A methionine set among the alanines of a short helix marked the site in this nanobody design run, flanked by aspartates on one side and a largely hydrophobic loop on the other. The target was a bacterial glutaredoxin domain-containing protein. All structures and binding outcomes here came from computation, not experiment.

Target sequence: MSELLYITAEDCHLCEHSRTVLDQLGIERRELNVDSDDAMALAARGIPLSFLPVLTDGERVFAYGRFSAKRLAAELGIS

Starting nanobody: QVQLQESGGGLVQAGGSLRLSCAASGNISSIRFMGWYRQAPGKEREFVAAINRNGNTLYADSVKGRFTISRDNAKNTVYLQMNSLKPEDTAVYYCASDSLVYWGQGTQVTVSS

Folding the sequences together gives this model.
Amino acid sequence: MSELLYITAEDCHLCEHSRTVLDQLGIERRELNVDSDDAMALAARGIPLSFLPVLTDGERVFAYGRFSAKRLAAELGIS
Amino acid sequence: QVQLQESGGGLVQAGGSLRLSCAASGNISSIRFMGWYRQAPGKEREFVAAINRNGNTLYADSVKGRFTISRDNAKNTVYLQMNSLKPEDTAVYYCASDSLVYWGQGTQVTVSS
Repeated sequence: MSELLYITAEDCHLCEHSRTVLDQLGIERRELNVDSDDAMALAARGIPLSFLPVLTDGERVFAYGRFSAKRLAAELGIS
Repeated sequence: QVQLQESGGGLVQAGGSLRLSCAASGNISSIRFMGWYRQAPGKEREFVAAINRNGNTLYADSVKGRFTISRDNAKNTVYLQMNSLKPEDTAVYYCASDSLVYWGQGTQVTVSS
């Protein structure tokens, strides 16, 4: 599985909640600020970063905004 | 809603220069990324250059060293300075925000040999 990327911003009110969902599910990821060079490369390839936070592998978005533990576990195949 | 308006396209001979402008209006406080894309006839749209809120820039390899993107925050305007133009730079140039969410209508750039 490709590295998961968790995209956030300083003014992101949903980022703490969705981070706790990732931690509850034990999801390893690299956290990136939306204004970072790596996040710019994602945006330039068309990964939508308008509604933060975003969980992506660089090709598809697995979740954005307020994460649901149930839906995210299903999306990632976590039992 | 964000509106994007391009200007500055035209016809230029190879080796010449043009400067494109993209003015943003509307709910612009939500914009984190502005960029230029281009599409030549019969080809897929491709990334050219982008700039973010912090002034960080990204360029496609095909334009590095020839094109420069910049931003005037007071005018909410992004510029693309295109130097050393080649016929293969001929395309419609589109300004986009947030990587494909908001788009301008495009401006034609034609580089004659």

Numbering runs sequentially along each chain, without an antibody scheme. The starting binder covered the target's Met40 with Phe33, Asn52 and Leu58, while its framework residues Tyr37 and Phe47 met the target's Ala44. Each candidate was made from the best design so far, called the parent.

The first candidate was T57I/L58F, in CDR2. Binder Thr57 had only grazed target Met40, while Leu58 lay against Met40 and Ala41. Predicted affinity was compromised. No reliable pose emerged, and a phenyl ring may have been too bulky against the helix, though either mutation could have been responsible.

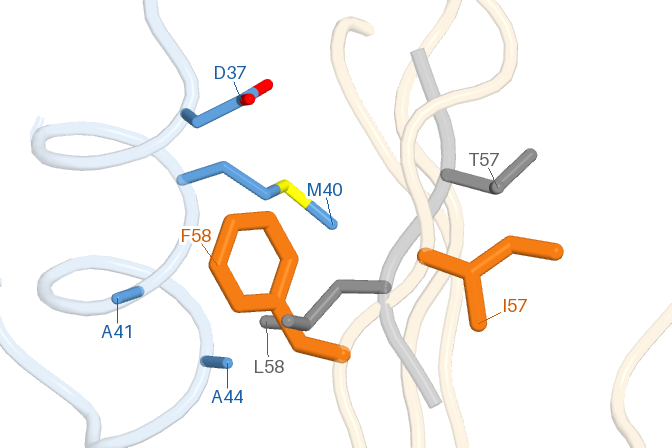
L58F and T57I near target Asp37, Met40, Ala41 and Ala44, with old side chains gray, new ones orange and target residues blue. Dashes in these pictures mark polar contacts in a single prediction; the text goes by what most predictions agree on, which may be fewer bonds.

I51T/L58V changed the same leucine along with binder Ile51, which brushed target Met40. This was likely a poorer binder than the parent. Its placement was uncertain; valine may have fallen short of the helix, or threonine may have weakened the nanobody's core.

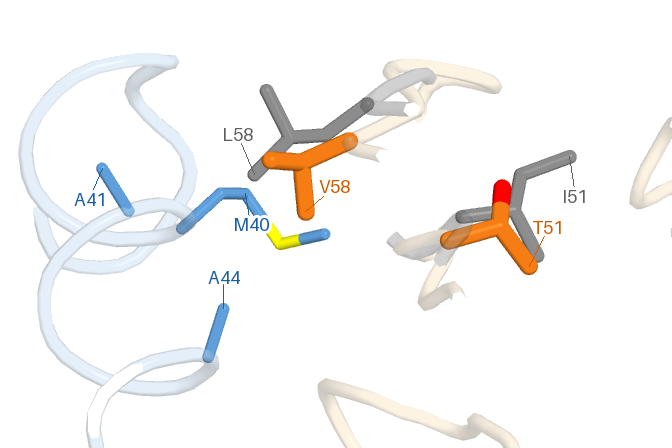
L58V and I51T near target Met40, Ala41 and Ala44.

R32Y/A50T replaced binder Arg32 in CDR1, which rested on target Val34, and Ala50 in CDR2, which hardly reached Met40. Set against the parent, its modelled binding was superior, and it became the new parent. Tyr32 spanned target Val34, Ser50 and Leu52, and Thr50 pressed on Met40. Binder Phe33 gained target Ala39 and Leu49, and Tyr37 hydrogen-bonded to the Ala43 backbone, although Leu100 left Gly46. An aromatic ring plausibly suited the hydrophobic patch, but the mutations were not tested separately.

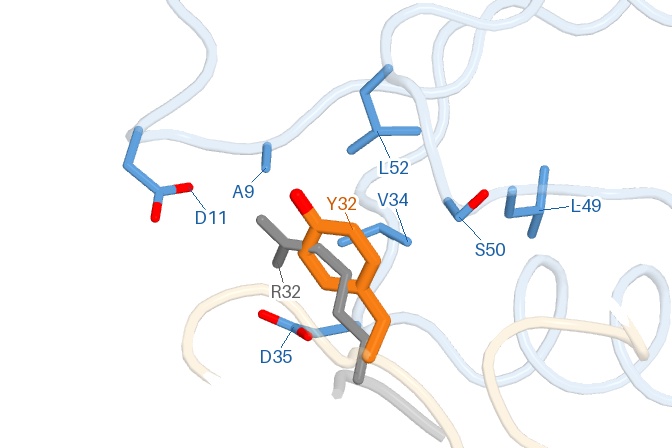
R32Y among target Val34, Asp35, Leu49, Ser50 and Leu52.

Y32H/F33P altered that tyrosine and the binder's Phe33, which contacted target Val34, Ala39, Met40, Ala43 and Leu49. This form was predicted to grip the target far less tightly. It had no dependable pose, perhaps because hydrophobic cover shrank and proline constrained the backbone.

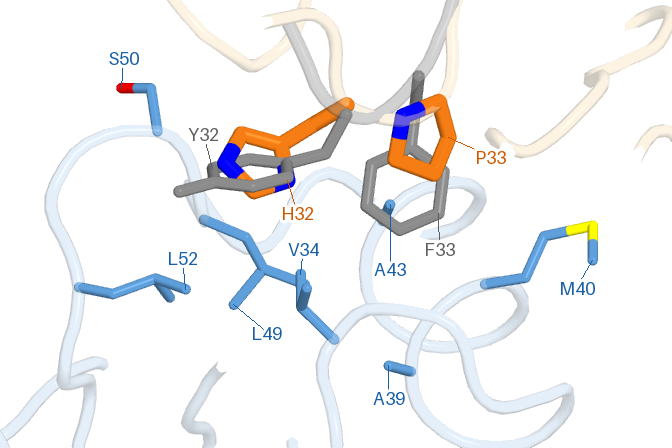
F33P and Y32H laid onto the earlier pose, near target Val34, Met40, Ala43, Leu49 and Leu52.

S99Y changed a CDR3 serine that sat against target Ala43 and Gly46 and hydrogen-bonded to the Ile47 backbone. Computed affinity was severely compromised. The binder could not be placed with confidence, suggesting too little room for a ring where the target's helix gave way to its loop.

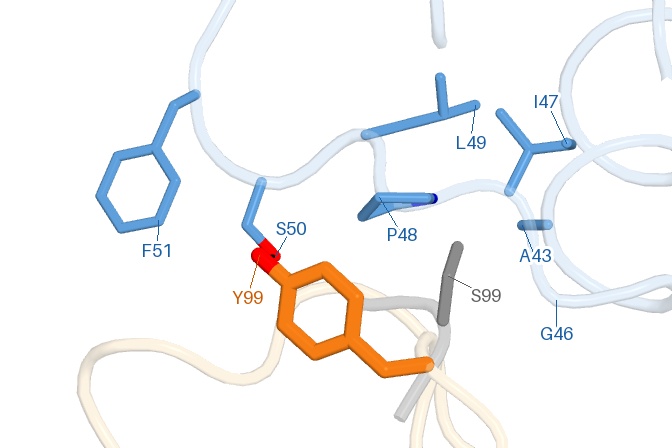
S99Y beside target Ala43, Gly46, Ile47 and Leu49.

Y32N/S99V changed the same serine and the binder tyrosine lying over target Val34, Ser50 and Leu52. It was likely a much poorer binder than the parent, and no clear pose formed. Asparagine offered little hydrophobic surface, and branched valine may have crowded the target's loop.

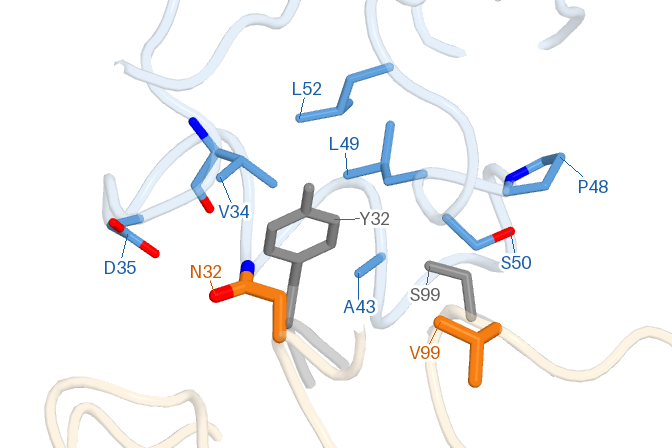
Y32N and S99V laid onto the earlier pose, near target Val34, Ala43, Leu49 and Leu52.

In N52W/N56F/L58I/D98F, binder Asn52 had hydrogen-bonded to the target's Asp35 backbone and touched Met40. Asn56 had skimmed target Asp37 and Met40, Leu58 had covered Met40 and Ala41, and Asp98 had met Ser50. Modelled binding was far inferior to the parent's. The pose was unresolved, possibly because large aromatics had replaced small polar residues facing polar groups.

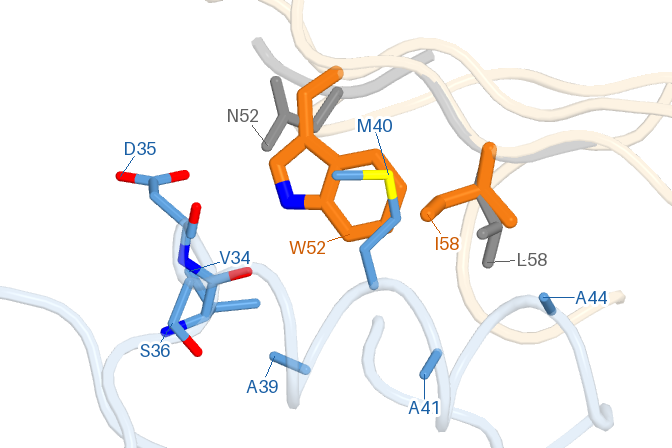
N52W and L58I laid onto the earlier pose, near target Asp35, Met40 and Ala41.

S29R/Y32R/T50A/D98N combined changes at binder Ser29, which had no steady contact, Tyr32 on the hydrophobic patch, Thr50 on target Met40 and Asp98 on target Ser50. The expected grip was less tight. Arg29 found no lasting partner, Arg32 kept target Val34 and formed a salt bridge with Asp11, and Asn98 made a backbone hydrogen bond to Ser50. Ala50 scarcely reached target Met40, while Phe33 traded Val34, Ala39 and Met40 for Ala44. The new polar contacts apparently did not repay the lost packing.

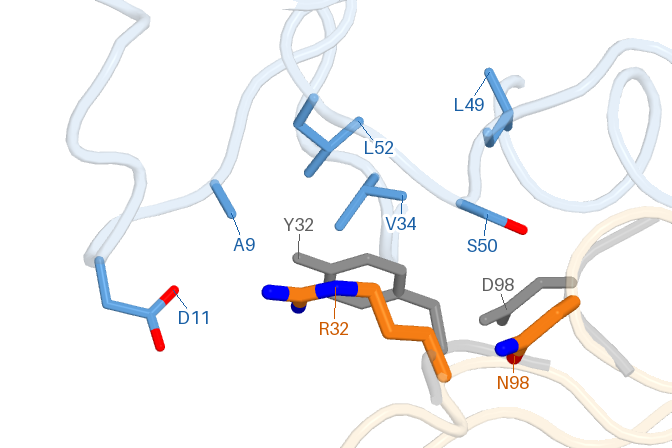
Y32R and D98N near target Asp11, Val34, Ser50 and Leu52.

N56I/S99E replaced the binder asparagine at the edge of target Asp37 and the serine bonded to the Ile47 backbone. Predicted affinity dropped sharply. No trustworthy pose was found; glutamate may have forced both bulk and charge into a tight space.

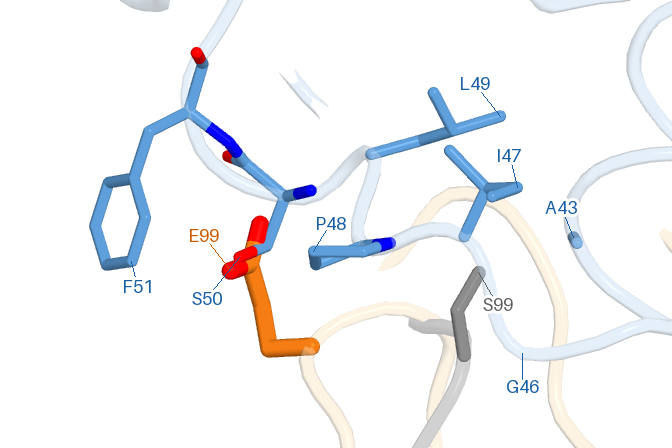
S99E laid onto the earlier pose, beside target Ala43, Gly46 and Ile47.

F33L/R53D/S99D/V101L changed binder Phe33 over the helix, Arg53 in its salt bridge with target Asp35, Ser99 beside target Ile47, and Val101 on target Pro48 and Ser50. This was likely a far poorer binder. It lacked a credible pose, and repulsion between Asp53 and target Asp35 was one of several possible causes.

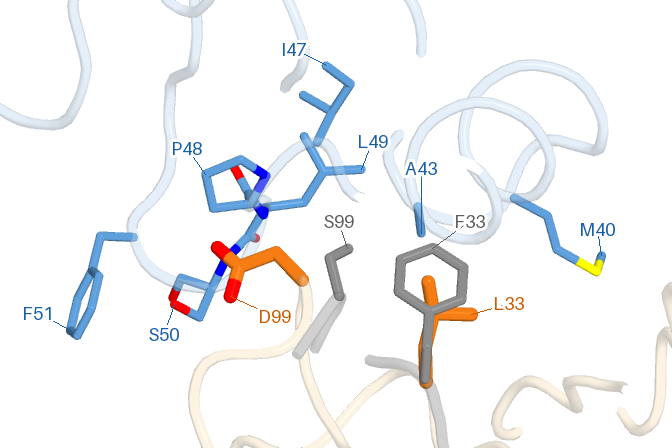
S99D and F33L laid onto the earlier pose, near target Met40, Ala43, Ile47 and Leu49.

Y32N/D98F replaced binder Tyr32 and Asp98, both of which touched target Ser50. Against the parent, computed binding was greatly inferior. With no settled pose, neither the ring removed nor the ring added could be singled out.

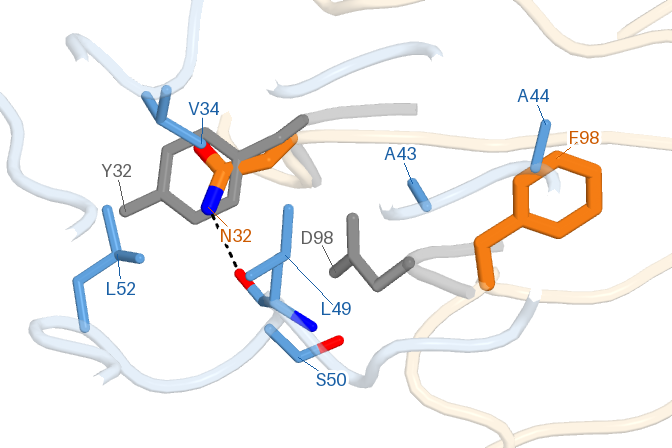
Y32N and D98F near target Val34, Leu49, Ser50 and Leu52.

F33G/N54W/N56I/L58V altered binder Phe33 and Leu58, both on target Met40, and Asn54 and Asn56, which lightly touched target Asp35 and Asp37 respectively. The modelled grip was much looser. No convincing pose appeared, perhaps because Met40 lost cover while hydrophobic groups faced the aspartates.

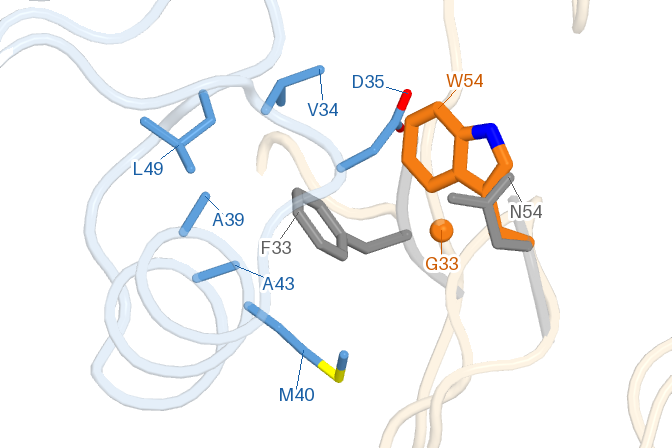
F33G and N54W laid onto the earlier pose, near target Asp35, Met40 and Ala43.

S99G removed the binder side chain lying by target Ala43, Gly46 and Ile47. Predicted affinity was greatly improved, and this candidate became the parent. Gly99 only brushed the target and lost the Ile47 hydrogen bond, and binder Tyr32 left target Ser50. However, binder Asp98 gained a backbone-to-backbone hydrogen bond with target Leu49, and Leu100 regained Gly46. Glycine's small size and flexibility probably let CDR3 settle against the loop, consistent with the losses in every candidate carrying a larger residue here.

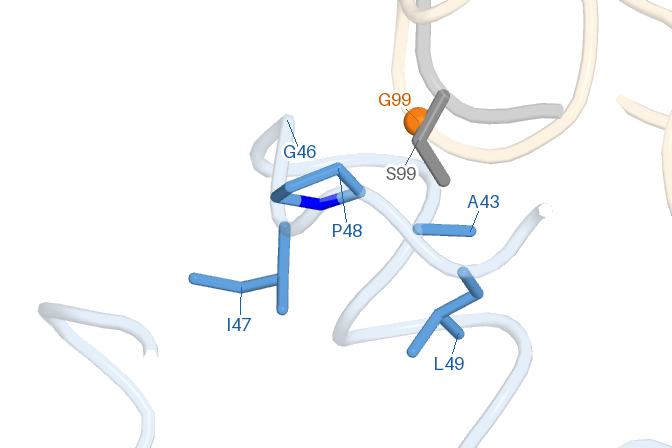
S99G beside target Ala43, Gly46, Ile47, Pro48 and Leu49.

F33V/T50A/N54R/L100G changed binder Phe33 and Thr50, both on target Met40, Asn54 at the fringe of target Asp35, and Leu100 on target Gly46. It was likely a better binder and was carried forward as the parent. Val33 kept target Met40 and Ala43, Ala50 still touched Met40, and Gly100 made no steady contact. Arg54 lay against target Asp35 and hydrogen-bonded to its backbone. Binder Tyr32 and Asp98 gained packing with target Leu49, and Asn56 bonded to Asp37. Positive charge near the aspartates and more room around Leu49 may both have helped, though no mutation was isolated.

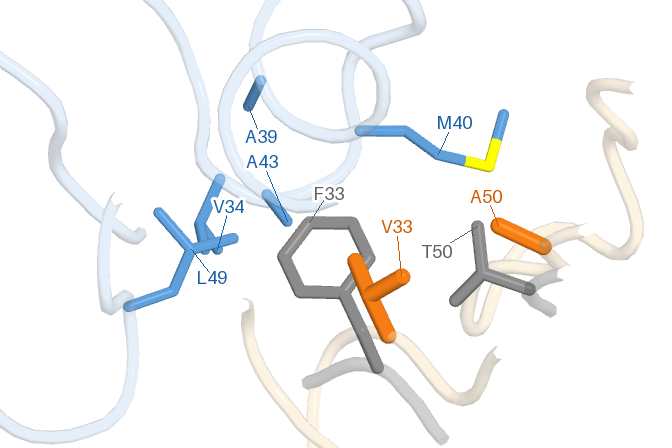
F33V and T50A near target Val34, Met40, Ala43 and Leu49.

I28V/N56S changed binder Ile28, which had no steady target contact, and Asn56, which hydrogen-bonded to target Asp37. Modelled binding was essentially indistinguishable from that of the parent, which was retained. Ser56 kept the bond, suggesting that either small polar side chain could serve, although binder Leu58 slipped off target Met40.

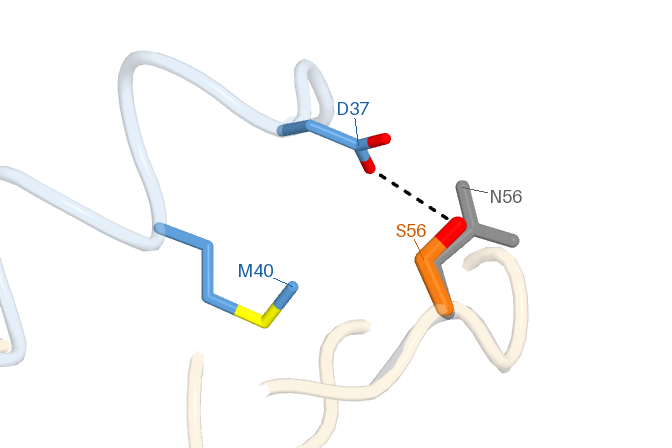
N56S near target Asp37 and Met40.

R53K/G99Y replaced the binder arginine paired with target Asp35 and the glycine skimming target Ala43, Gly46 and Ile47. This form was expected to grip far less tightly. The pose shifted, with Tyr99 bonding to the target's Val34 backbone and contacting Val34, Met40, Ala43 and Leu49. Lys53 had no steady partner, Tyr32 left target Leu49 and Leu52, and Val33 left Met40. The ring seemed to make room by displacing the binder, though the lost salt bridge may also have mattered.

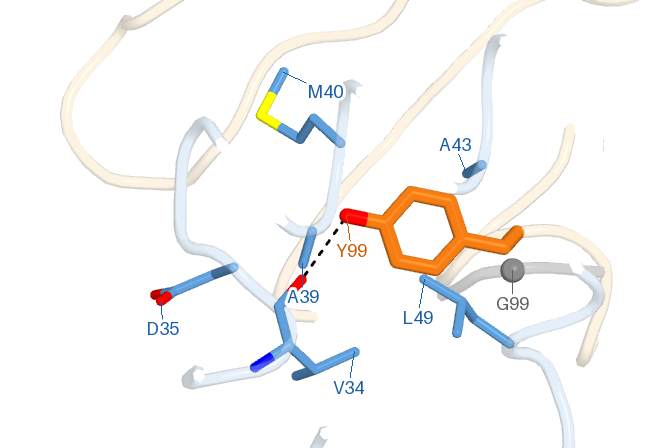
G99Y near target Val34, Met40, Ala43 and Leu49, with the old binder laid onto the new pose.

In N52L/N56Q/T57H/Y102N, binder Asn52 and Asn56 had hydrogen-bonded to the target's Asp35 backbone and to Asp37 respectively, while Thr57 grazed Met40 and Tyr102 grazed Ser50. Computed affinity was heavily compromised. The pose was indeterminate; leucine's inability to make the side-chain bond of Asn52 may have contributed.

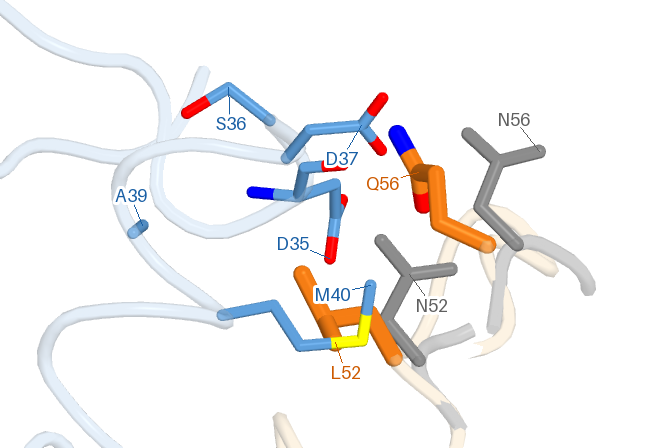
N52L and N56Q laid onto the earlier pose, near target Asp35, Asp37 and Met40.

D98Y replaced the binder aspartate that lay on target Leu49, paired with its backbone and hydrogen-bonded to Ser50. The result was likely a much poorer binder than the parent. Tyr98 lost those contacts and only brushed target Ile47 and Pro48, while binder Tyr32 lost Leu49. The ring probably kept CDR3 from seating along the loop.

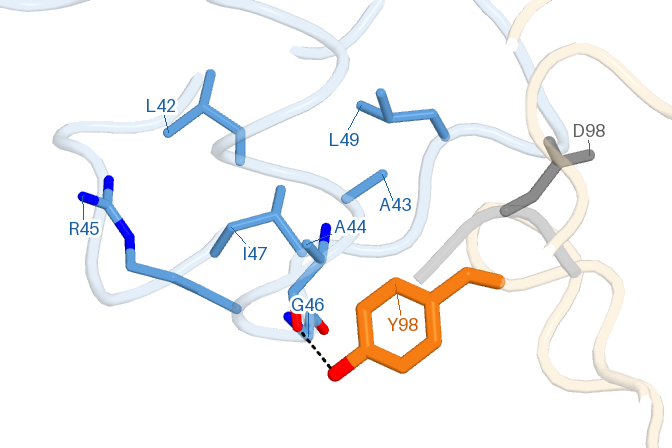
D98Y near target Ala43, Gly46, Ile47 and Leu49.

The best design overall was the F33V/T50A/N54R/L100G candidate, which differed from the start by R32Y/F33V/N54R/S99G/L100G. Its interface was modelled with confidence, and its predicted binding was far better than the starting nanobody's.

Final sequence: QVQLQESGGGLVQAGGSLRLSCAASGNISSIYVMGWYRQAPGKEREFVAAINRRGNTLYADSVKGRFTISRDNAKNTVYLQMNSLKPEDTAVYYCASDGGVYWGQGTQVTVSS

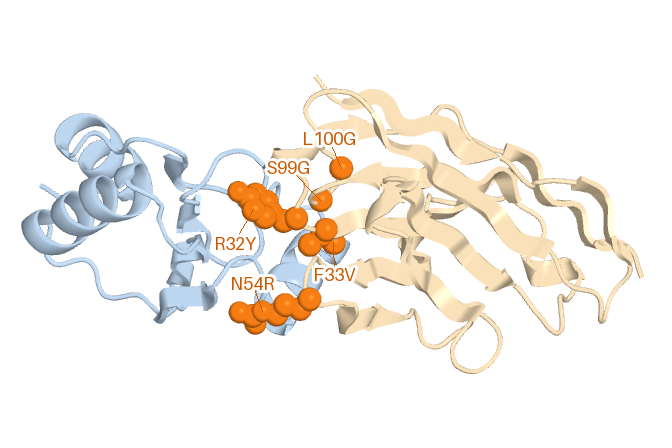
The final complex, with the target pale blue, the binder pale orange and side chains that differ from the start as orange spheres.

Against the target's helix, the predictions favored modest hydrophobic side chains. Binder Val33, Ala50 and Leu58 surrounded Met40, supported by framework Phe47 on Ala44 and Tyr37 bonding to the Ala43 and Ala44 backbone. At target Asp35 and Asp37, they favored hydrogen-bond donors and positive charge: binder Asn52, Arg53, Arg54, and asparagine or serine at 56. Along the target's loop, they favored binder Tyr32 over Leu49, Leu52 and nearby Val34, Asp98 bonded to Leu49 and Ser50, Val101 on Pro48 and Ser50, and glycine at 99.

The clearest things to avoid, each supported by single mutations, were a side chain at binder position 99 and a tyrosine at 98. The predictions also disfavored replacing Tyr32, Asn52, Arg53 or Leu58, although those changes were only tested alongside others.